Antibody recognition of a phage antirepressor KilAC domain-containing protein

The target is a phage antirepressor KilAC domain-containing protein from Eubacteriales.

Target sequence: MNQIASSKNSLLVREVAKVISKSNGIIIGEKRLYEKLRVWGLVFKNSTEPKQFAVEKGYLETVEGTRETSTGVFTYRTTRVTGKGQEYILKRLLKEEEEQLSMLS

Starting antibody Fv, with VH and VL each numbered sequentially: VH: EVQLLESGGGLVQPGGSLRLSCAASGLTSGIKRMTWVRQAPGKGLEWVSGIEESNGNTYYADSVKGRFTISRDNSKNTLYLQMNSLRAEDTAVYYCAKVVKYLISFYYWGQGTLVTVSS VL: DIQMTQSPSSLSASVGDRVTITCRSSQGTLYGLAWYQQKPEKAPQSLIYAAFVLKSGVPSRFSGSGSGTDFTLTISNLQPEDFATYYCQQERGNIFTFGGGTKVEIK

Predicted complex (target, then binder):
Amino acid sequence: MNQIASSKNSLLVREVAKVISKSNGIIIGEKRLYEKLRVWGLVFKNSTEPKQFAVEKGYLETVEGTRETSTGVFTYRTTRVTGKGQEYILKRLLKEEEEQLSMLS
Amino acid sequence: EVQLLESGGGLVQPGGSLRLSCAASGLTSGIKRMTWVRQAPGKGLEWVSGIEESNGNTYYADSVKGRFTISRDNSKNTLYLQMNSLRAEDTAVYYCAKVVKYLISFYYWGQGTLVTVSS
Amino acid sequence: DIQMTQSPSSLSASVGDRVTITCRSSQGTLYGLAWYQQKPEKAPQSLIYAAFVLKSGVPSRFSGSGSGTDFTLTISNLQPEDFATYYCQQERGNIFTFGGGTKVEIK
């Protein structure tokens, strides 16, 4: 269990976008969702790397994987969104929509 | 801001007809559906009918299907509910409400108009 | 089609209490559930959407939780203005269904 485990309910950022679409109909792709994460301070600018705050709050995590090639074994890091992070993202997106209602009126 | 004002309620005999109106103002993007929700005296809320803002598709609760018709007049920004073949169980306060896109909730409500079906 | 079972149908509580209202749906939804508050002689007001998101202006003593078929509305530190009837609501297939309501009364 152990050395590169992710949380049971964690999803890739693009998978979160699909869950949100099924739940609320929001059409948002992986690229635009990452831009939101950067604006919200959960991911470093120009990166997919989680900031420490997002990891400490339990919103994001990093999972390492490996790939074998003819020249060796390479590691790569993948950002995943925890269940708590998925709820946080949905809440922020919906609050932004709600705020736009008052601004437009 | 969105504001909704219902009118057209009143006393009508069983088998009669009545048309409710809902004047809407302050429409903004993000509105998904205009709806009618009713509440019989001392009872809970019951969704009655809805019309999708973008395509005009209409939807009805089984209890009113075939008797009620929802429609709108975009030039007057008004929603209508034509109620035919009224029954005593249709007695209720009728609310106009709007569903906000993505929130999927009745975010805006009117004050209601009372319909009484009695001989 | 969808059955929404809300419990209890009524409850009595004192100011300062924590109260919990439950809503069970016959068909699951991830977060597609809303809560409303209705005071006597007034139209309902939206309270919570997406199961757990408070509408702007709703006090933080209100909270929602749950997913799938079981959902909960909790009022912490009950205040005099919270005496009202509460409804849950779900949408599926462009049809909306409300729970039967929970009347919260002061003891």

All structures and effects described here are computed rather than measured, and each effect comes from comparing predicted interfaces.

Trial 1. The starting design, which is the first template, receives VH S29F in CDR-H1 and VH I104R in CDR-H3. S29 has no stable contact with the target, while I104 rests against target N24. Once both changes are made, the predicted interaction is strengthened. F29 covers target L104, taking over from VH T28, and R104 lies along target S23 and N24 and hydrogen-bonds to the S23 backbone. A ring suits the exposed leucine and arginine suits the polar end of a helix, so either change may be responsible. Both enter the template.

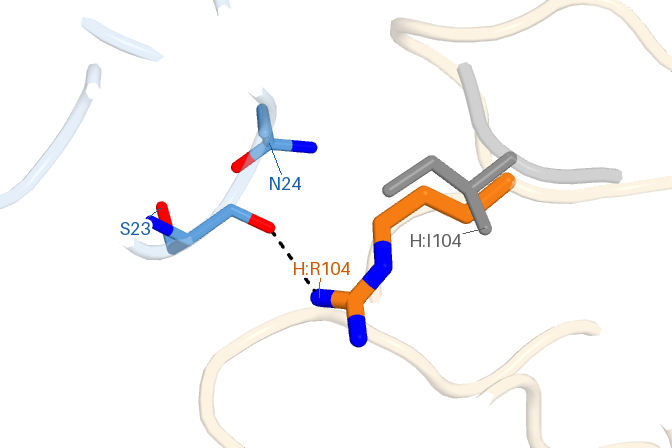
VH I104R beside target S23 and N24, with the old side chain gray, the new one orange and the target's residues blue. Dashes in these pictures mark polar contacts in a single prediction; only those that persist from model to model count as bonds in the text.

Trial 2. VL S56N alters a CDR-L2 serine that hydrogen-bonds to target K95 and, through both side chain and backbone, to target E98. The predicted effect on binding is neutral. Asparagine keeps the bond to K95 and the backbone bond to E98, while its side chain now simply lies against E98. Either small polar residue seems adequate here, and the template retains serine.

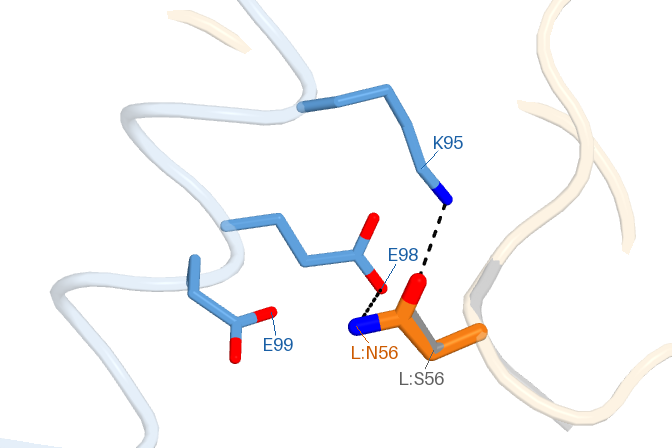
VL S56N with target K95, E98 and E99.

Trial 3. VL V53Y replaces a CDR-L2 valine that sits against target K91 and K95. Swapped into the template, the change severely impairs predicted binding. No reliable bound arrangement emerges, so the tyrosine cannot be assigned contacts. Valine probably fits closely against the hydrocarbon stems of the lysines, leaving too little room for a ring. It stays.

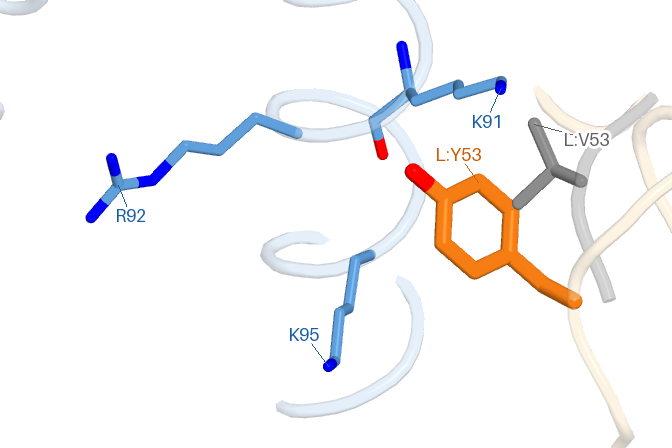
VL V53Y with target K91, R92 and K95.

Trial 4. VL A50L enlarges a CDR-L2 alanine that only grazes target L94. Once it is made, the predicted interaction is badly undermined, and the antibody's placement becomes uncertain. Although leucine is a natural chemical partner for L94, the light contact of alanine need not mean that there is space to fill. Crowding of the target or of neighboring antibody residues is plausible, and alanine is kept.

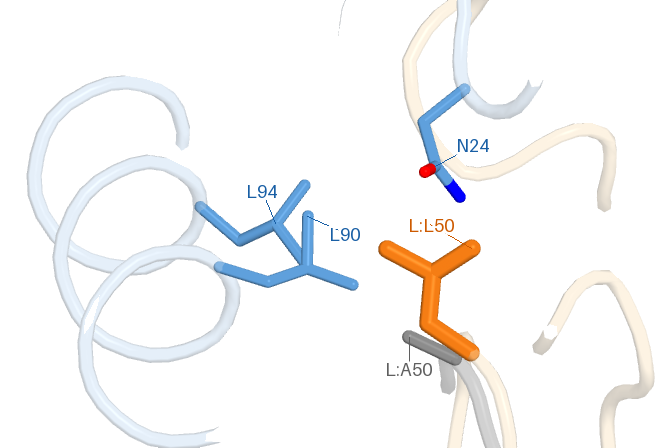
VL A50L with target N24, L90 and L94.

Trial 5. VH Y102G removes a CDR-H3 side chain that contacts target G25, I26 and E97, at a position whose backbone hydrogen-bonds to target N24. The effect on computed binding is neutral. Glycine loses the packing but keeps the N24 bond and adds a backbone bond to E97. The ring may contribute little, or the new bond may offset its loss. The template is unchanged.

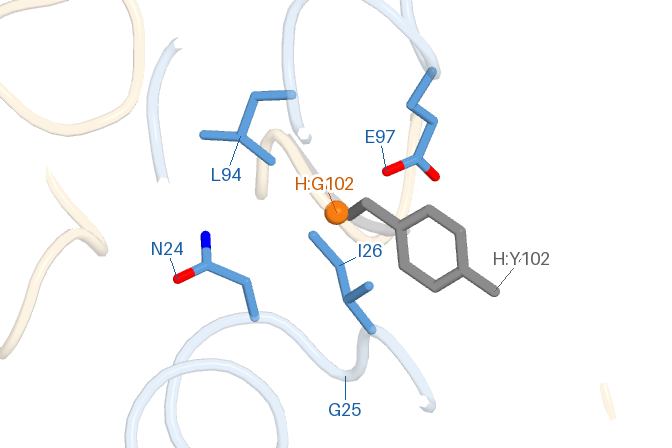
VH Y102G with target N24, G25, I26, L94 and E97.

Trial 6. VL Y31D exchanges a CDR-L1 tyrosine lying on target L90 for aspartate. In the template, this change is predicted to impair binding severely, and the complex cannot be modelled with confidence. A short, charged side chain is a poor cover for leucine, and it may also be repelled by nearby target E87. Tyrosine remains.

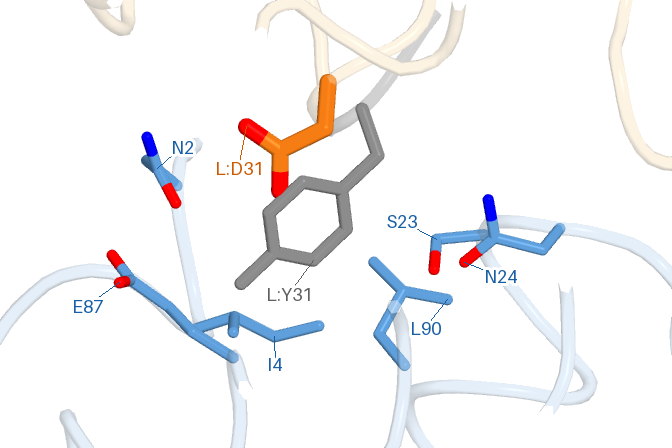
VL Y31D with target S23, N24, E87 and L90 among the surrounding residues.

Trial 7. VH F29Y is combined with VL L54F in CDR-L2. F29 contacts target L104, and L54 hydrogen-bonds to target K95 through its backbone. Once the pair is introduced, the predicted interaction is greatly weakened, with no dependable binding geometry. The added hydroxyl might sit poorly against L104, or the larger residue at VL 54 might shift its loop. The two effects cannot be separated, and neither change is adopted.

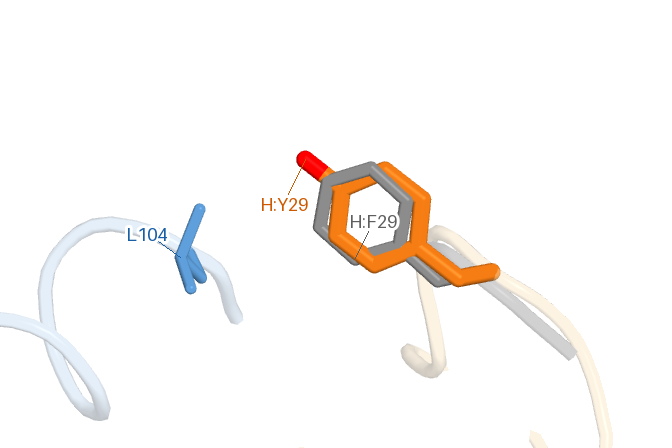
VH F29Y near target L104, with the variant laid onto the earlier design's pose.

Trial 8. VH Y102K puts lysine in place of the tyrosine that contacts target G25, I26 and E97 and bonds through its backbone to target N24. The predicted effect on binding is positive. Lysine preserves all these contacts and forms a salt bridge with E97. Its hydrocarbon stem can supply packing while its tip meets the carboxylate. Since glycine merely matches tyrosine here, the charge pair is the likely source of the gain. K102 joins the template.

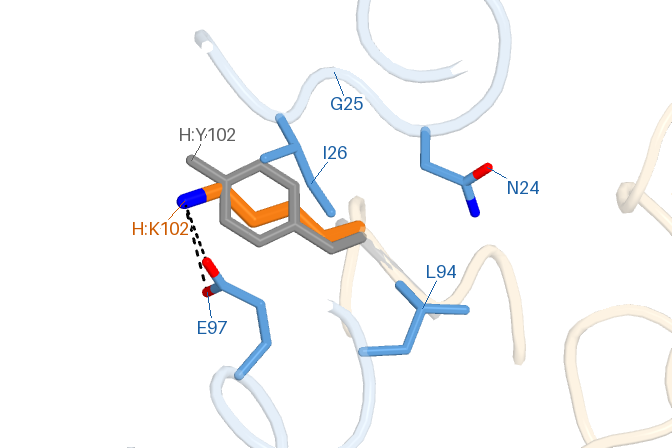
VH Y102K with target N24, G25, I26, L94 and E97.

Trial 9. VH Y107L replaces a CDR-H3 tyrosine that lies against target E98 and L101 and hydrogen-bonds to E98. Swapped into the template, it leaves predicted binding essentially unaltered. Leucine makes only glancing contact with the same residues and cannot form the hydrogen bond. That bond therefore appears dispensable, at least while a sizable nonpolar side chain occupies the position. The template keeps tyrosine.

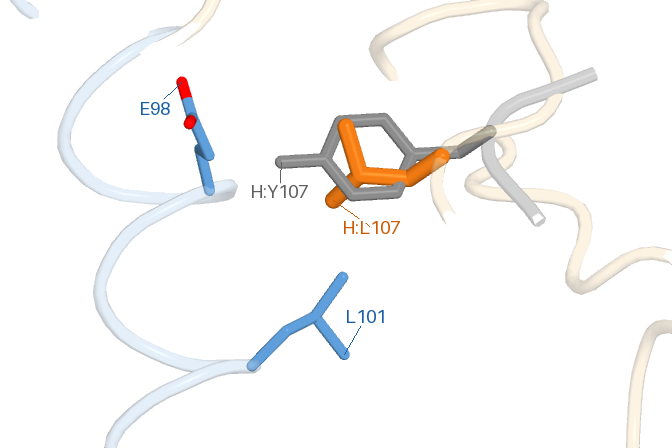
VH Y107L with target E98 and L101.

Trial 10. VL Y31A trims the tyrosine on target L90 to a methyl group. Once this is done, the modelled interaction is undermined. Alanine no longer reaches L90 and only brushes target S23 and N24. Both replacements tried here suggest that covering L90 matters, and the milder loss with alanine fits an additional penalty for the charge of aspartate. Tyrosine is retained.

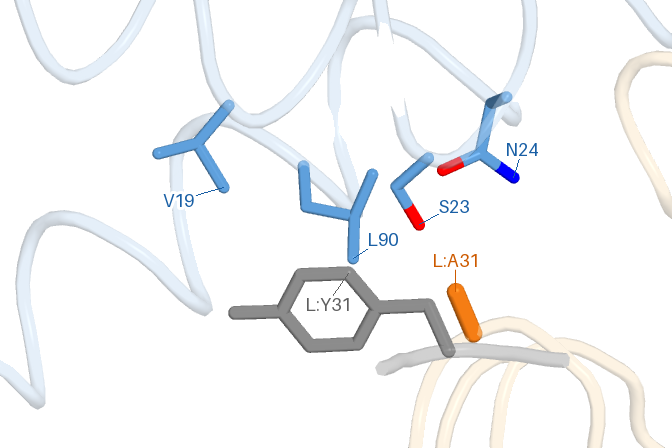
VL Y31A with target V19, S23, N24 and L90.

Trial 11. VH G26Y adds a ring to a CDR-H1 glycine that lightly touches L104 and S105, the target's last residues. The effect on predicted binding is neutral. The tyrosine finds no lasting contact with the target. This position probably lies at the rim of the interface, where bulk is tolerated but has nothing to engage. Glycine stays.

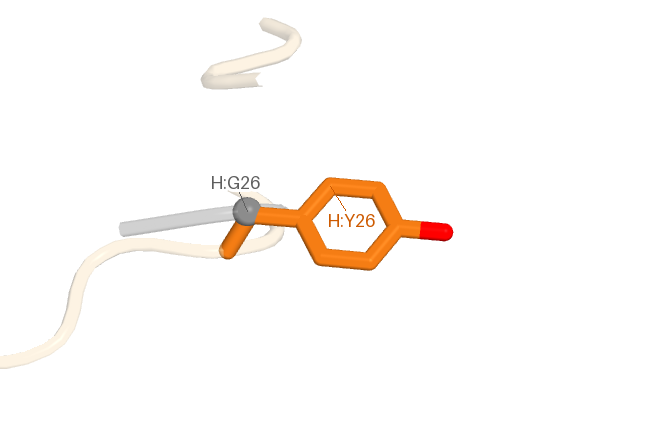
VH G26Y, with no target residue close enough to be drawn.

Trial 12. VH Y107N substitutes a short amide for the tyrosine that contacts target L101 and hydrogen-bonds to target E98. Placed in the template, the change impairs predicted binding. Asparagine holds no steady contact with the target. Leucine also lacks the E98 bond yet is tolerated, so the loss more likely reflects missing nonpolar bulk near L101 or within the antibody's own loop. The change is discarded.

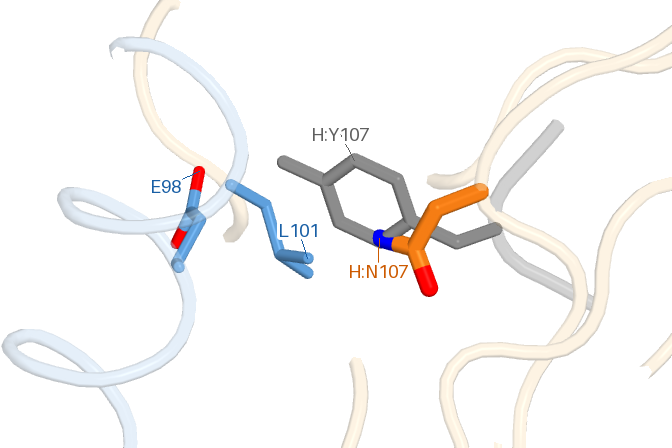
VH Y107N with target E98 and L101.

Trial 13. VL Y49E alters a framework tyrosine just before CDR-L2 that lies across target L94 and E98 and hydrogen-bonds to E98. Once it is made, the predicted interaction is severely undermined, and no trustworthy complex is obtained. Glutamate would remove the aromatic cover from L94 and set a negative charge beside E98, where a hydrogen-bond donor stood. Both probably contribute, and the template keeps Y49.

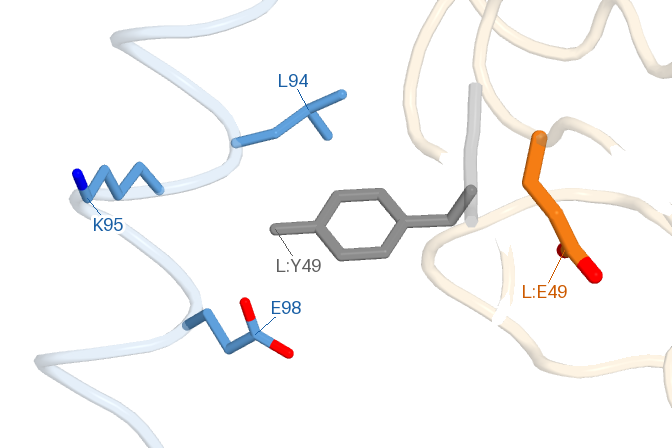
VL Y49E with target L94, K95 and E98.

Trial 14. VH K102S is paired with VH R104I, which restores the starting isoleucine. K102 forms a salt bridge with target E97, contacts target G25 and I26 and bonds through its backbone to target N24, while R104 hydrogen-bonds to the backbone of target S23. The predicted effect is strongly negative. S102 touches and hydrogen-bonds to E97, and I104 rests on N24 and G25, but the salt bridge and the bonds to S23 and N24 are gone. Losing these polar anchors and both positive charges together may explain the drop, though neither change can be blamed alone. Both are set aside.

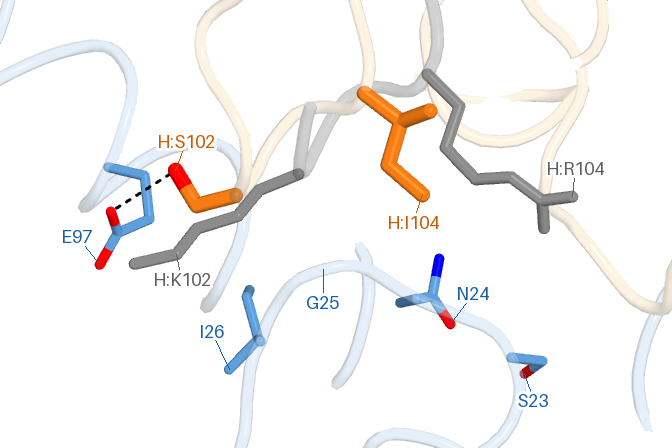
VH K102S and R104I with target S23, N24, G25, I26 and E97.

Trial 15. VH G26H accompanies VL F52K in CDR-L2. G26 grazes target L104 and S105, whereas F52 sits on target E87 and L90. Swapped into the template, the pair sharply impairs predicted binding and leaves the docking uncertain. The tolerance for tyrosine at VH 26 makes F52K the likelier cause, although it is not tested alone. Lysine could pair with E87, but it would cover L90 less well and approach the like charge of target K91. The template is unchanged.

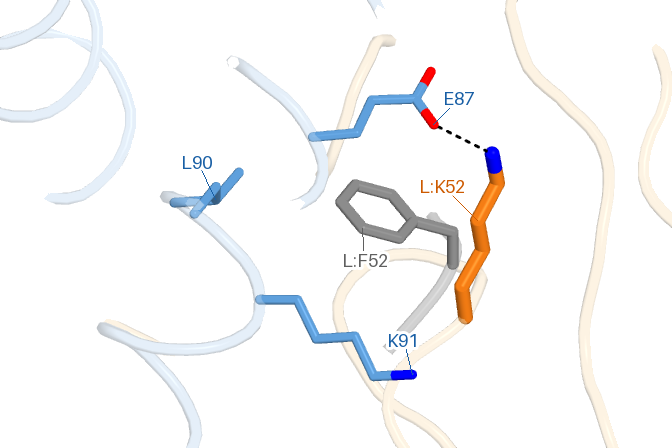
VL F52K with target E87, L90 and K91.

Trial 16. VH T28I in CDR-H1 is made together with VL Y49V. T28 has only marginal contact with target L104, while Y49 spans target L94 and E98 and hydrogen-bonds to the latter. Once both are in place, the computed interaction is greatly weakened, and no binding mode is well supported. Valine lacks the reach and hydroxyl of tyrosine, so this result and that of Y49E are consistent with a need for the ring, even when the replacement is uncharged. A contribution from T28I cannot be excluded, and neither change is kept.

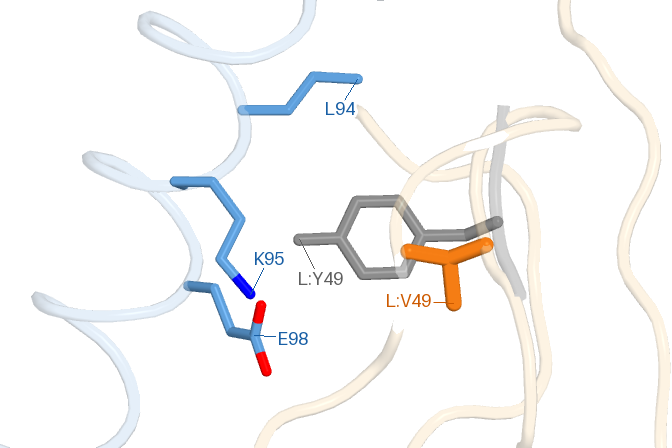
VL Y49V with target L94, K95 and E98, the variant laid onto the earlier design's pose.

Trial 17. VL L30Y replaces a CDR-L1 leucine that only skims target V19 and S23. The effect on predicted binding is positive. The ring settles against V19, and the tyrosine hydrogen-bonds to target Q86. Nearby, VL Y31 gains packing and a hydrogen bond with target E87, and VL F52 gains contact with target K91. Tyrosine appears long enough to bridge two helical segments of the target, which may also seat its neighbors better. Y30 is carried into the template.

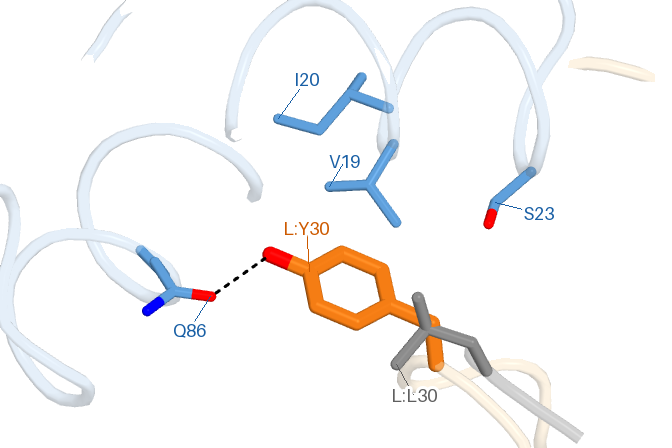
VL L30Y with target V19, I20, S23 and Q86.

Trial 18. VL Y30V shortens the residue that contacts target V19 and hydrogen-bonds to target Q86. Swapped into the template, the change severely impairs predicted binding. Valine loses both partners, instead touching target Q3 and S23 and forming a backbone hydrogen bond to S23. These contacts seem a poor substitute, and the series of tyrosine, leucine and valine suggests that reach toward V19 and Q86 matters. Tyrosine is kept.

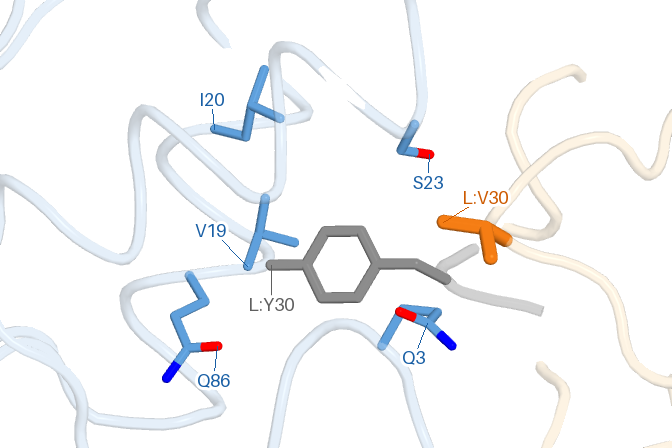
VL Y30V with target Q3, V19, I20, S23 and Q86.

The best design overall is the template from trial 17, carrying VH S29F, Y102K and I104R and VL L30Y. Its interface is modelled with confidence, and it is predicted to bind far better than the starting design.

Final sequences: VH: EVQLLESGGGLVQPGGSLRLSCAASGLTFGIKRMTWVRQAPGKGLEWVSGIEESNGNTYYADSVKGRFTISRDNSKNTLYLQMNSLRAEDTAVYYCAKVVKKLRSFYYWGQGTLVTVSS VL: DIQMTQSPSSLSASVGDRVTITCRSSQGTYYGLAWYQQKPEKAPQSLIYAAFVLKSGVPSRFSGSGSGTDFTLTISNLQPEDFATYYCQQERGNIFTFGGGTKVEIK

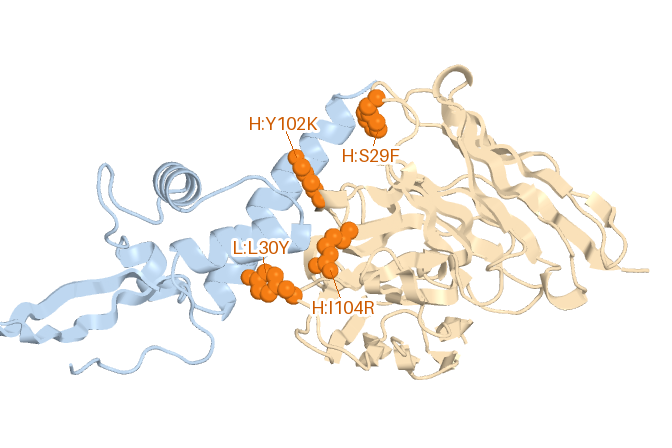
The whole final complex, with the target pale blue, the antibody pale orange and the side chains that differ from the start shown as orange spheres.

The predictions favor a binder that covers the target's helical face from Q86 to L101 with aromatic and nonpolar side chains. Tyrosines at VL 31 and VL 49 shield target L90 and L94 while bonding to target E87 and E98, and a tyrosine at VL 30 links target V19 with Q86. VL F52, VH L103 and VH V100 complete the cover, although none is varied alone. VH 107, beside target L101, accepts tyrosine or leucine.

Around this core, the predictions favor lysine at VH 102 to pair with target E97, and a small polar residue at VL 56 near target K95 and E98. Arginine at VH 104, bonded to the target S23 backbone, and phenylalanine at VH 29, on target L104, are supported as a pair.

The changes to avoid, on the same computed evidence, are extra bulk at VL 50 and VL 53, acidic residues at VL 31 and VL 49, short side chains at VL 30 and VL 31, a short polar one at VH 107, and the joint loss of the basic residues at VH 102 and VH 104.